Client: My target is the bacterial group 2 truncated hemoglobin GlbO: MAAPENFYEAVGGEQTFHRIVGRFYELVAKDEVLRPLYPDEDLGAAEERLRMFLVQYWGGPHTYSMQRGHPRLRMRHVPFRIGPTERDAWLRCMRIAVDEADLSDAHRAVLWDYLQMAANSLVNSPTS

My starting design is a 78-residue minibinder: SEEAELLYEIFMLIDEAEDEYMETGDERVLERALREHERLVERLMKVQKRQGRENEEVEEMYRAIGKEMVREFRRRYQ

Predicted complex (target, then binder):
Amino acid sequence: MAAPENFYEAVGGEQTFHRIVGRFYELVAKDEVLRPLYPDEDLGAAEERLRMFLVQYWGGPHTYSMQRGHPRLRMRHVPFRIGPTERDAWLRCMRIAVDEADLSDAHRAVLWDYLQMAANSLVNSPTS
Amino acid sequence: SEEAELLYEIFMLIDEAEDEYMETGDERVLERALREHERLVERLMKVQKRQGRENEEVEEMYRAIGKEMVREFRRRYQ
Repeated sequence: MAAPENFYEAVGGEQTFHRIVGRFYELVAKDEVLRPLYPDEDLGAAEERLRMFLVQYWGGPHTYSMQRGHPRLRMRHVPFRIGPTERDAWLRCMRIAVDEADLSDAHRAVLWDYLQMAANSLVNSPTS
Repeated sequence: SEEAELLYEIFMLIDEAEDEYMETGDERVLERALREHERLVERLMKVQKRQGRENEEVEEMYRAIGKEMVREFRRRYQ
């Protein structure tokens, strides 16, 4: 039995990220705070972008970079301004999706640390 | 918070090291990044311990992430 080479493989690879991100966008579709932030009627493109980003970030295939250009652009893939209200809704939905993914406690903690950091960094300026 | 700032530094270090290694191919970039990553993880673990959230498996995973970063960047950009 081969040991996993990285975090992506350790948590179950692409299927795990499909499950988390898919569930997250099911919740977004019904969330009164988050849904209006996405202009398209179909959330499929947003779902695919986030999934490919997370897959690449954690050591999976480089599909995101191949489709999106230079890696630095991934830090600016959110096309809308968010404040603390939207961040909290995002984390609420993501918490549910991550908790349902059947991760070990340690895997869940590390992934959640990242997601909290990412959501906080997307609050780019205080509301004025 | 101190924890939020450390998490930001940890994950930004990874992004910055990737960019610099991609541009330079300089192994010293990876060595410096791993050393700084270990220092930041040590600080994060102290914060979590003070908060009653010490977890040996989480610490091991963070340290492994640093080594995975170095291995993956060599694979991507050599």

How does it sit on the target?

Consultant: All the structures and binding outcomes here are computed, not measured. The binder uses helices 1 and 3. On helix 1, F11 lies against target W58, Y114 and M117, while D15, E18 and D19 form salt bridges with target arginines. On helix 3, M61 and Y62 meet the target helix running from A106 to D113, and E72 and R76 hydrogen-bond to H62 in a target loop.

Client: What does M22E+M61D do?

Consultant: Predicted affinity falls sharply. Binder M22 originally rests on target H70, and M61 on target A106, H107 and V110, but the variant has no reliable placement. A carboxylate probably suits that largely nonpolar helical patch poorly, though either replacement could be responsible.

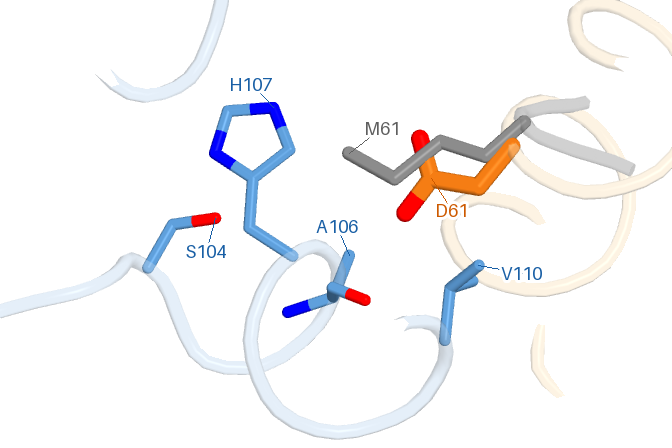
M61D laid onto the earlier pose near target A106, H107 and V110, with the old side chain gray, the new one orange and target residues blue. Throughout, dashed lines are the polar contacts of just the one model drawn; the text counts only contacts that most of the models share.

Client: And E68S+R76H?

Consultant: Computed binding hardly moves. Serine loses the contact E68 makes with target N6, and histidine only grazes target H62, where arginine forms a hydrogen bond. Binder M61 meanwhile picks up target F7. The start remains the working design.

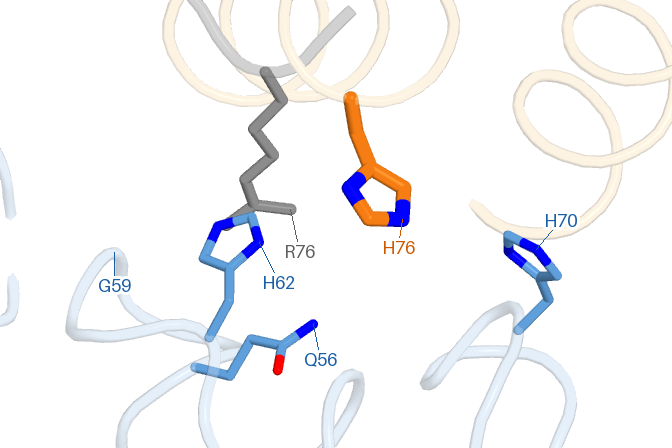
R76H beside target Q56, G59, H62 and H70.

Client: How about M61I+E68F?

Consultant: The modelled interaction gets much stronger, and this becomes the working design. Isoleucine keeps methionine's partners and adds target F7, while phenylalanine keeps target N6 and adds G59. A rigid, branched hydrophobic side chain may fill the patch at binder position 61 better, but this variant cannot divide the credit.

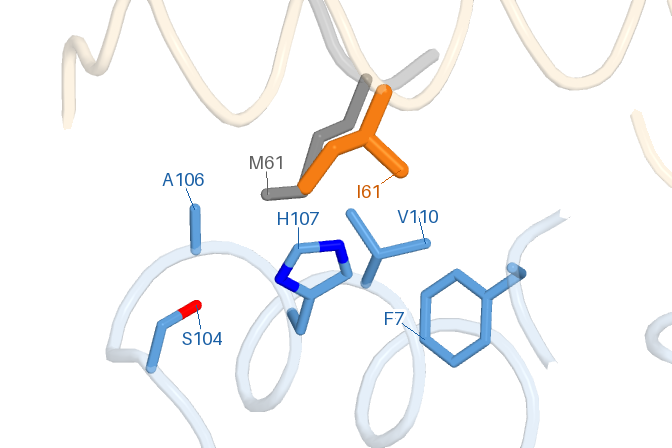
M61I among target F7, A106, H107 and V110.

Client: What happens with I61K+F68I?

Consultant: Computed binding goes down steeply, so neither is kept. The binder adopts a different pose: lysine leaves the patch around target F7 and V110 to lie against N120, near the like-charged R87. Binder residue 68 moves from target N6 and G59 to D113 and M117. The cost of burying a charge at position 61 is a plausible cause.

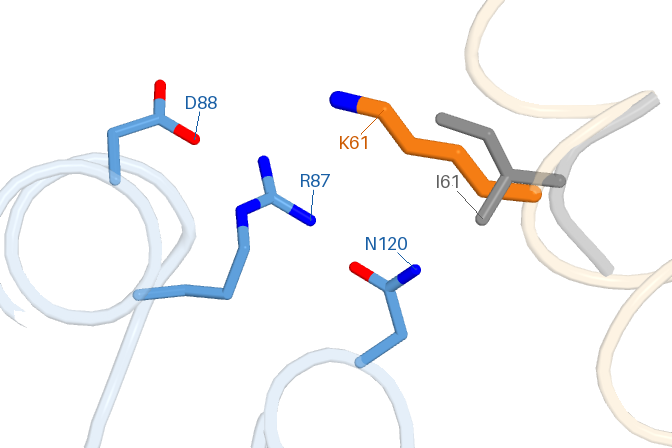
I61K, with the old binder laid onto the new pose, near target R87, D88 and N120.

Client: What about D19T+E57N?

Consultant: Predicted affinity is about the same, and the working design stays. Threonine gives up a salt bridge with target R72 and a hydrogen bond to H70. On helix 3, asparagine only brushes target A106, where glutamate packs. These contacts appear dispensable, perhaps because water competes well for polar groups.

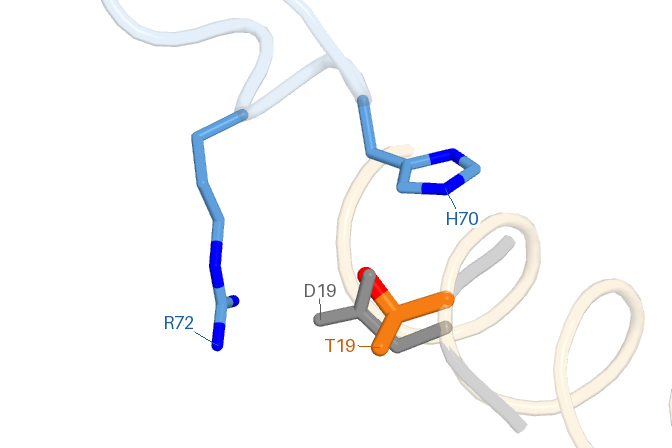
D19T beside target H70 and R72.

Client: And Y62T+E72D?

Consultant: The modelled interaction gets far weaker, and the pair is dropped. Binder Y62 normally lies on target V110 and hydrogen-bonds to D113, while binder E72 bonds to target H62. Both replacements are shorter and may fail to reach, but the variant has no dependable pose to confirm that.

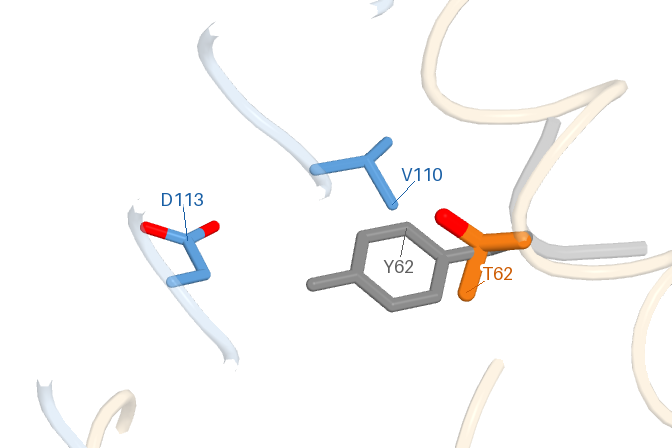
Y62T with target V110 and D113.

Client: How does L7S+R75E fare?

Consultant: Computed binding stays level, and neither is carried forward. On helix 1, serine retains leucine's contact with target D113 but loses M117. On helix 3, glutamate loses only a glancing touch on target H62. New contacts from binder E18 to target R72 and L73 may offset these losses.

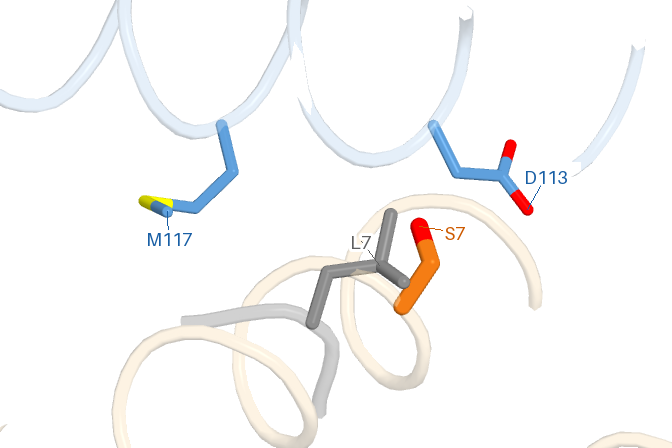
L7S near target D113 and M117.

Client: What comes of M12K+E57S?

Consultant: Predicted affinity falls, so the working design stands. Binder M12 has no steady partner in that design, and lysine merely skims target L73. Serine loosens the contact with target A106, and binder E18 leaves target H70. Both losses also occur harmlessly with D19T+E57N, so the contacts do not explain this decline.

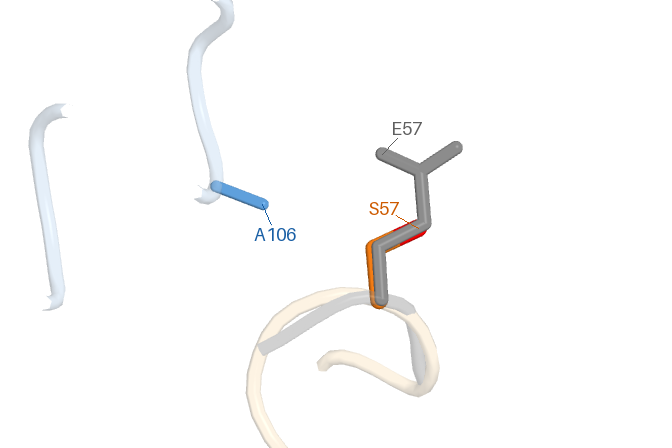
E57S beside target A106.

Client: What does I14K do alone?

Consultant: Predicted affinity rises, and K14 joins the working design. Isoleucine on helix 1 scarcely reaches target Y57, whereas lysine hydrogen-bonds to its backbone. A long, flexible side chain ending in a donor suits an available carbonyl, which probably explains the gain. Binder F11 also adds contact with target D113.

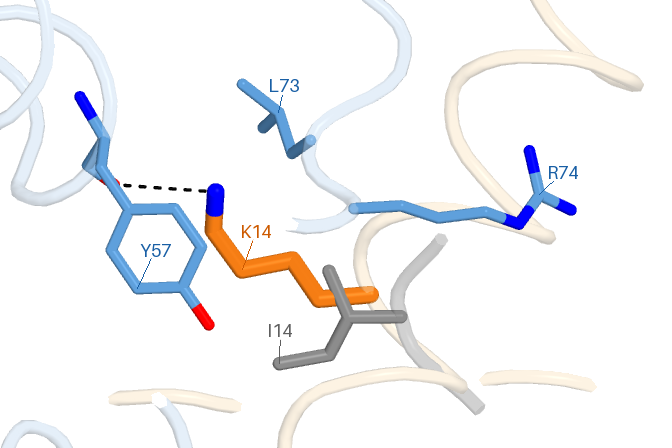
I14K with target Y57, L73 and R74.

Client: And R76H by itself?

Consultant: The modelled interaction is essentially unchanged, so arginine stays. Here histidine preserves both the packing and the hydrogen bond with target H62, suggesting that this end of helix 3 does not need arginine's length or charge.

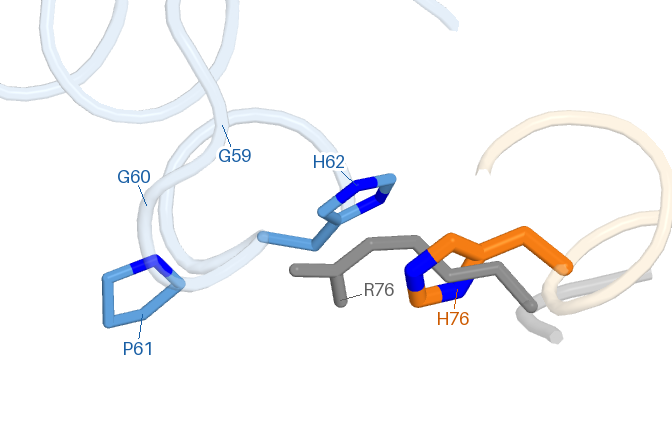
R76H beside target G59, G60, P61 and H62.

Client: What about F11T?

Consultant: Computed binding goes down, and phenylalanine is retained. Its ring touches target Y57, W58, D113, Y114 and M117, while threonine reaches only target R74 and M117. A small polar side chain presumably cannot cover this broad, aromatic-rich surface.

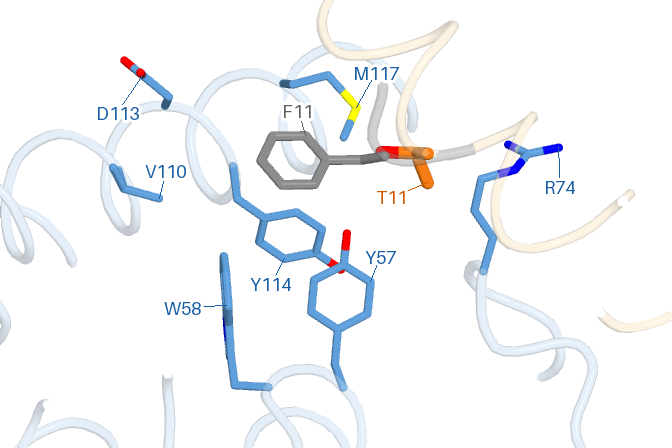
F11T among target Y57, W58, R74, Y114 and M117.

Client: How does L7K+Y62V compare?

Consultant: Predicted affinity falls a long way, and both are left behind. Lysine gains a salt bridge with target D113, but valine loses tyrosine's hydrogen bond to that residue and most of its contact with target V110. The pose shifts, taking binder F11 off target Y57 and W58. Both variants that shrink Y62 fare badly, which implicates the tyrosine without isolating it.

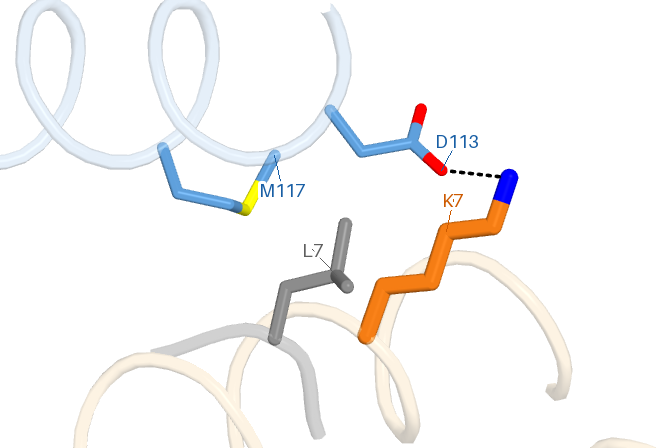
L7K beside target D113 and M117.

Client: And Q48R+I65L?

Consultant: The modelled interaction gets stronger, and both enter the working design. From helix 2, arginine forms a salt bridge with target D113, which glutamine hardly reaches. On helix 3, leucine settles against target F7 and W58, where isoleucine only brushes W58 and V110. Charge pairing, a better hydrophobic fit or both could account for the gain.

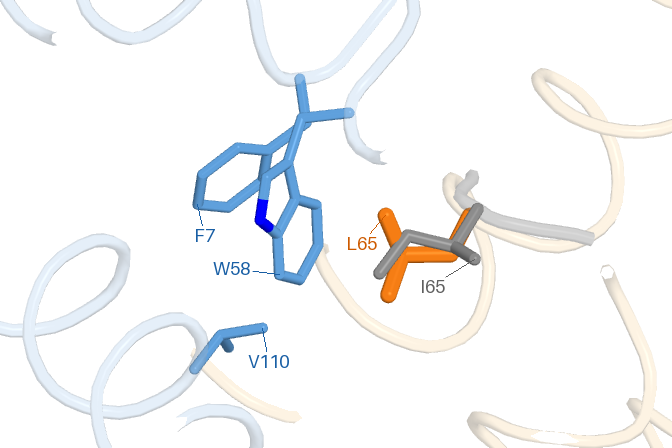
I65L among target F7, W58 and V110.

Client: What does R71Y change?

Consultant: Computed binding holds steady, so R71 remains. Arginine's salt bridge and backbone hydrogen bond with target E5 give way to tyrosine lying against target A3 and P4. Binder K67 and F68 also gain target P4. It looks like an even trade of polar contacts for packing.

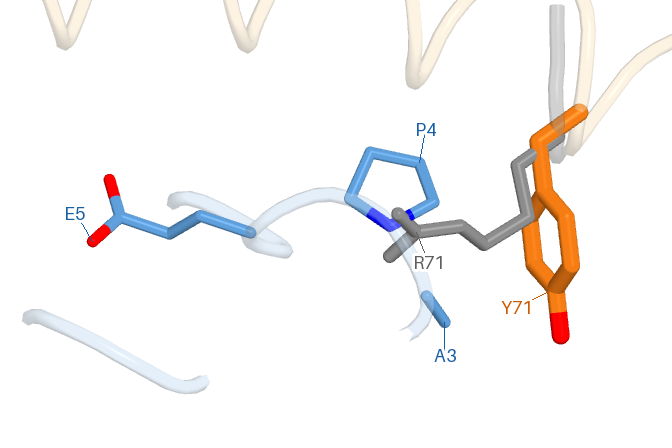
R71Y near target A3, P4 and E5.

Client: What about F68T?

Consultant: Predicted affinity barely changes, and the working design keeps F68. Threonine holds on to target N6 but loses E5, while binder E72 switches its hydrogen bond from target H62 to N6. The ring seems unnecessary here, hinting that M61I drives the earlier joint gain.

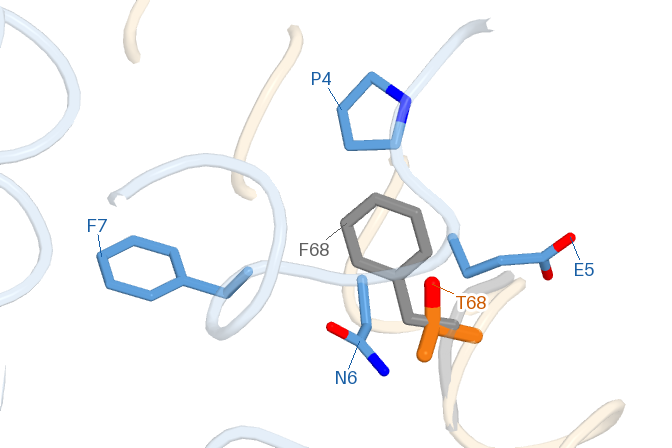
F68T beside target P4, E5, N6 and F7.

Client: And E57G+F68V?

Consultant: The modelled interaction is about as strong as before, and neither is adopted. Glycine, like glutamate in the working design, makes only marginal contact with target A106. Valine keeps target N6 and loses E5, again suggesting that this loop accepts a smaller partner.

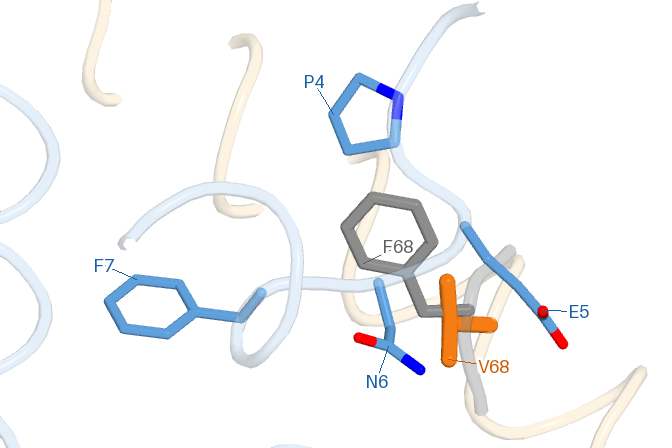
F68V beside target P4, E5, N6 and F7.

Client: What happens with L7H+F11M?

Consultant: Computed binding goes down, so the pair is set aside. Histidine keeps target D113 and adds M117. Methionine, however, retains only target M117 among the ring's partners, losing Y57, W58, D113 and Y114. Given F11T, losing the ring is the likelier cause, and hydrophobicity alone may not be enough there.

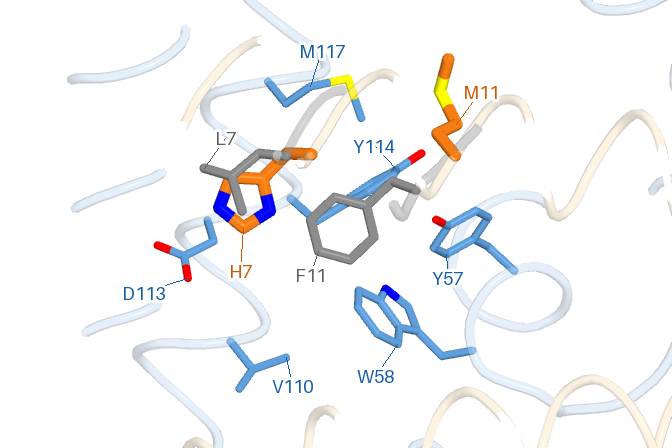
L7H+F11M among target Y57, W58, D113, Y114 and M117.

Client: Which design comes out best overall?

Consultant: The one carrying I14K+Q48R+M61I+I65L+E68F, with predicted affinity far above the start and a confidently modelled interface: SEEAELLYEIFMLKDEAEDEYMETGDERVLERALREHERLVERLMKVRKRQGRENEEVEEIYRALGKFMVREFRRRYQ

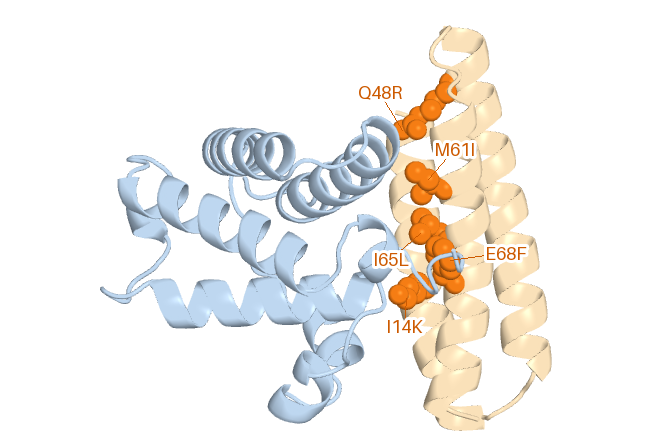
The whole final complex, with the target pale blue, the binder pale orange and side chains that differ from the start as orange spheres.

Client: So what does this target want from a binder?

Consultant: The predictions favor a hydrophobic center with well-placed polar contacts around it. That means an aromatic ring at binder position 11 against target Y57, W58, Y114 and M117, and aliphatic side chains at 61 and 65 covering target F7, W58 and V110. They also favor tyrosine at 62 and arginine at 48 to engage target D113, and lysine at 14 to reach the backbone of target Y57. Of these, only positions 11 and 14 are isolated by single replacements.

Binder positions 19, 68, 71, 75 and 76 appear more tolerant. The changes to avoid are a charge at 61, a small side chain at 62 and loss of the ring at 11, since every variant carrying one of them has weaker predicted binding.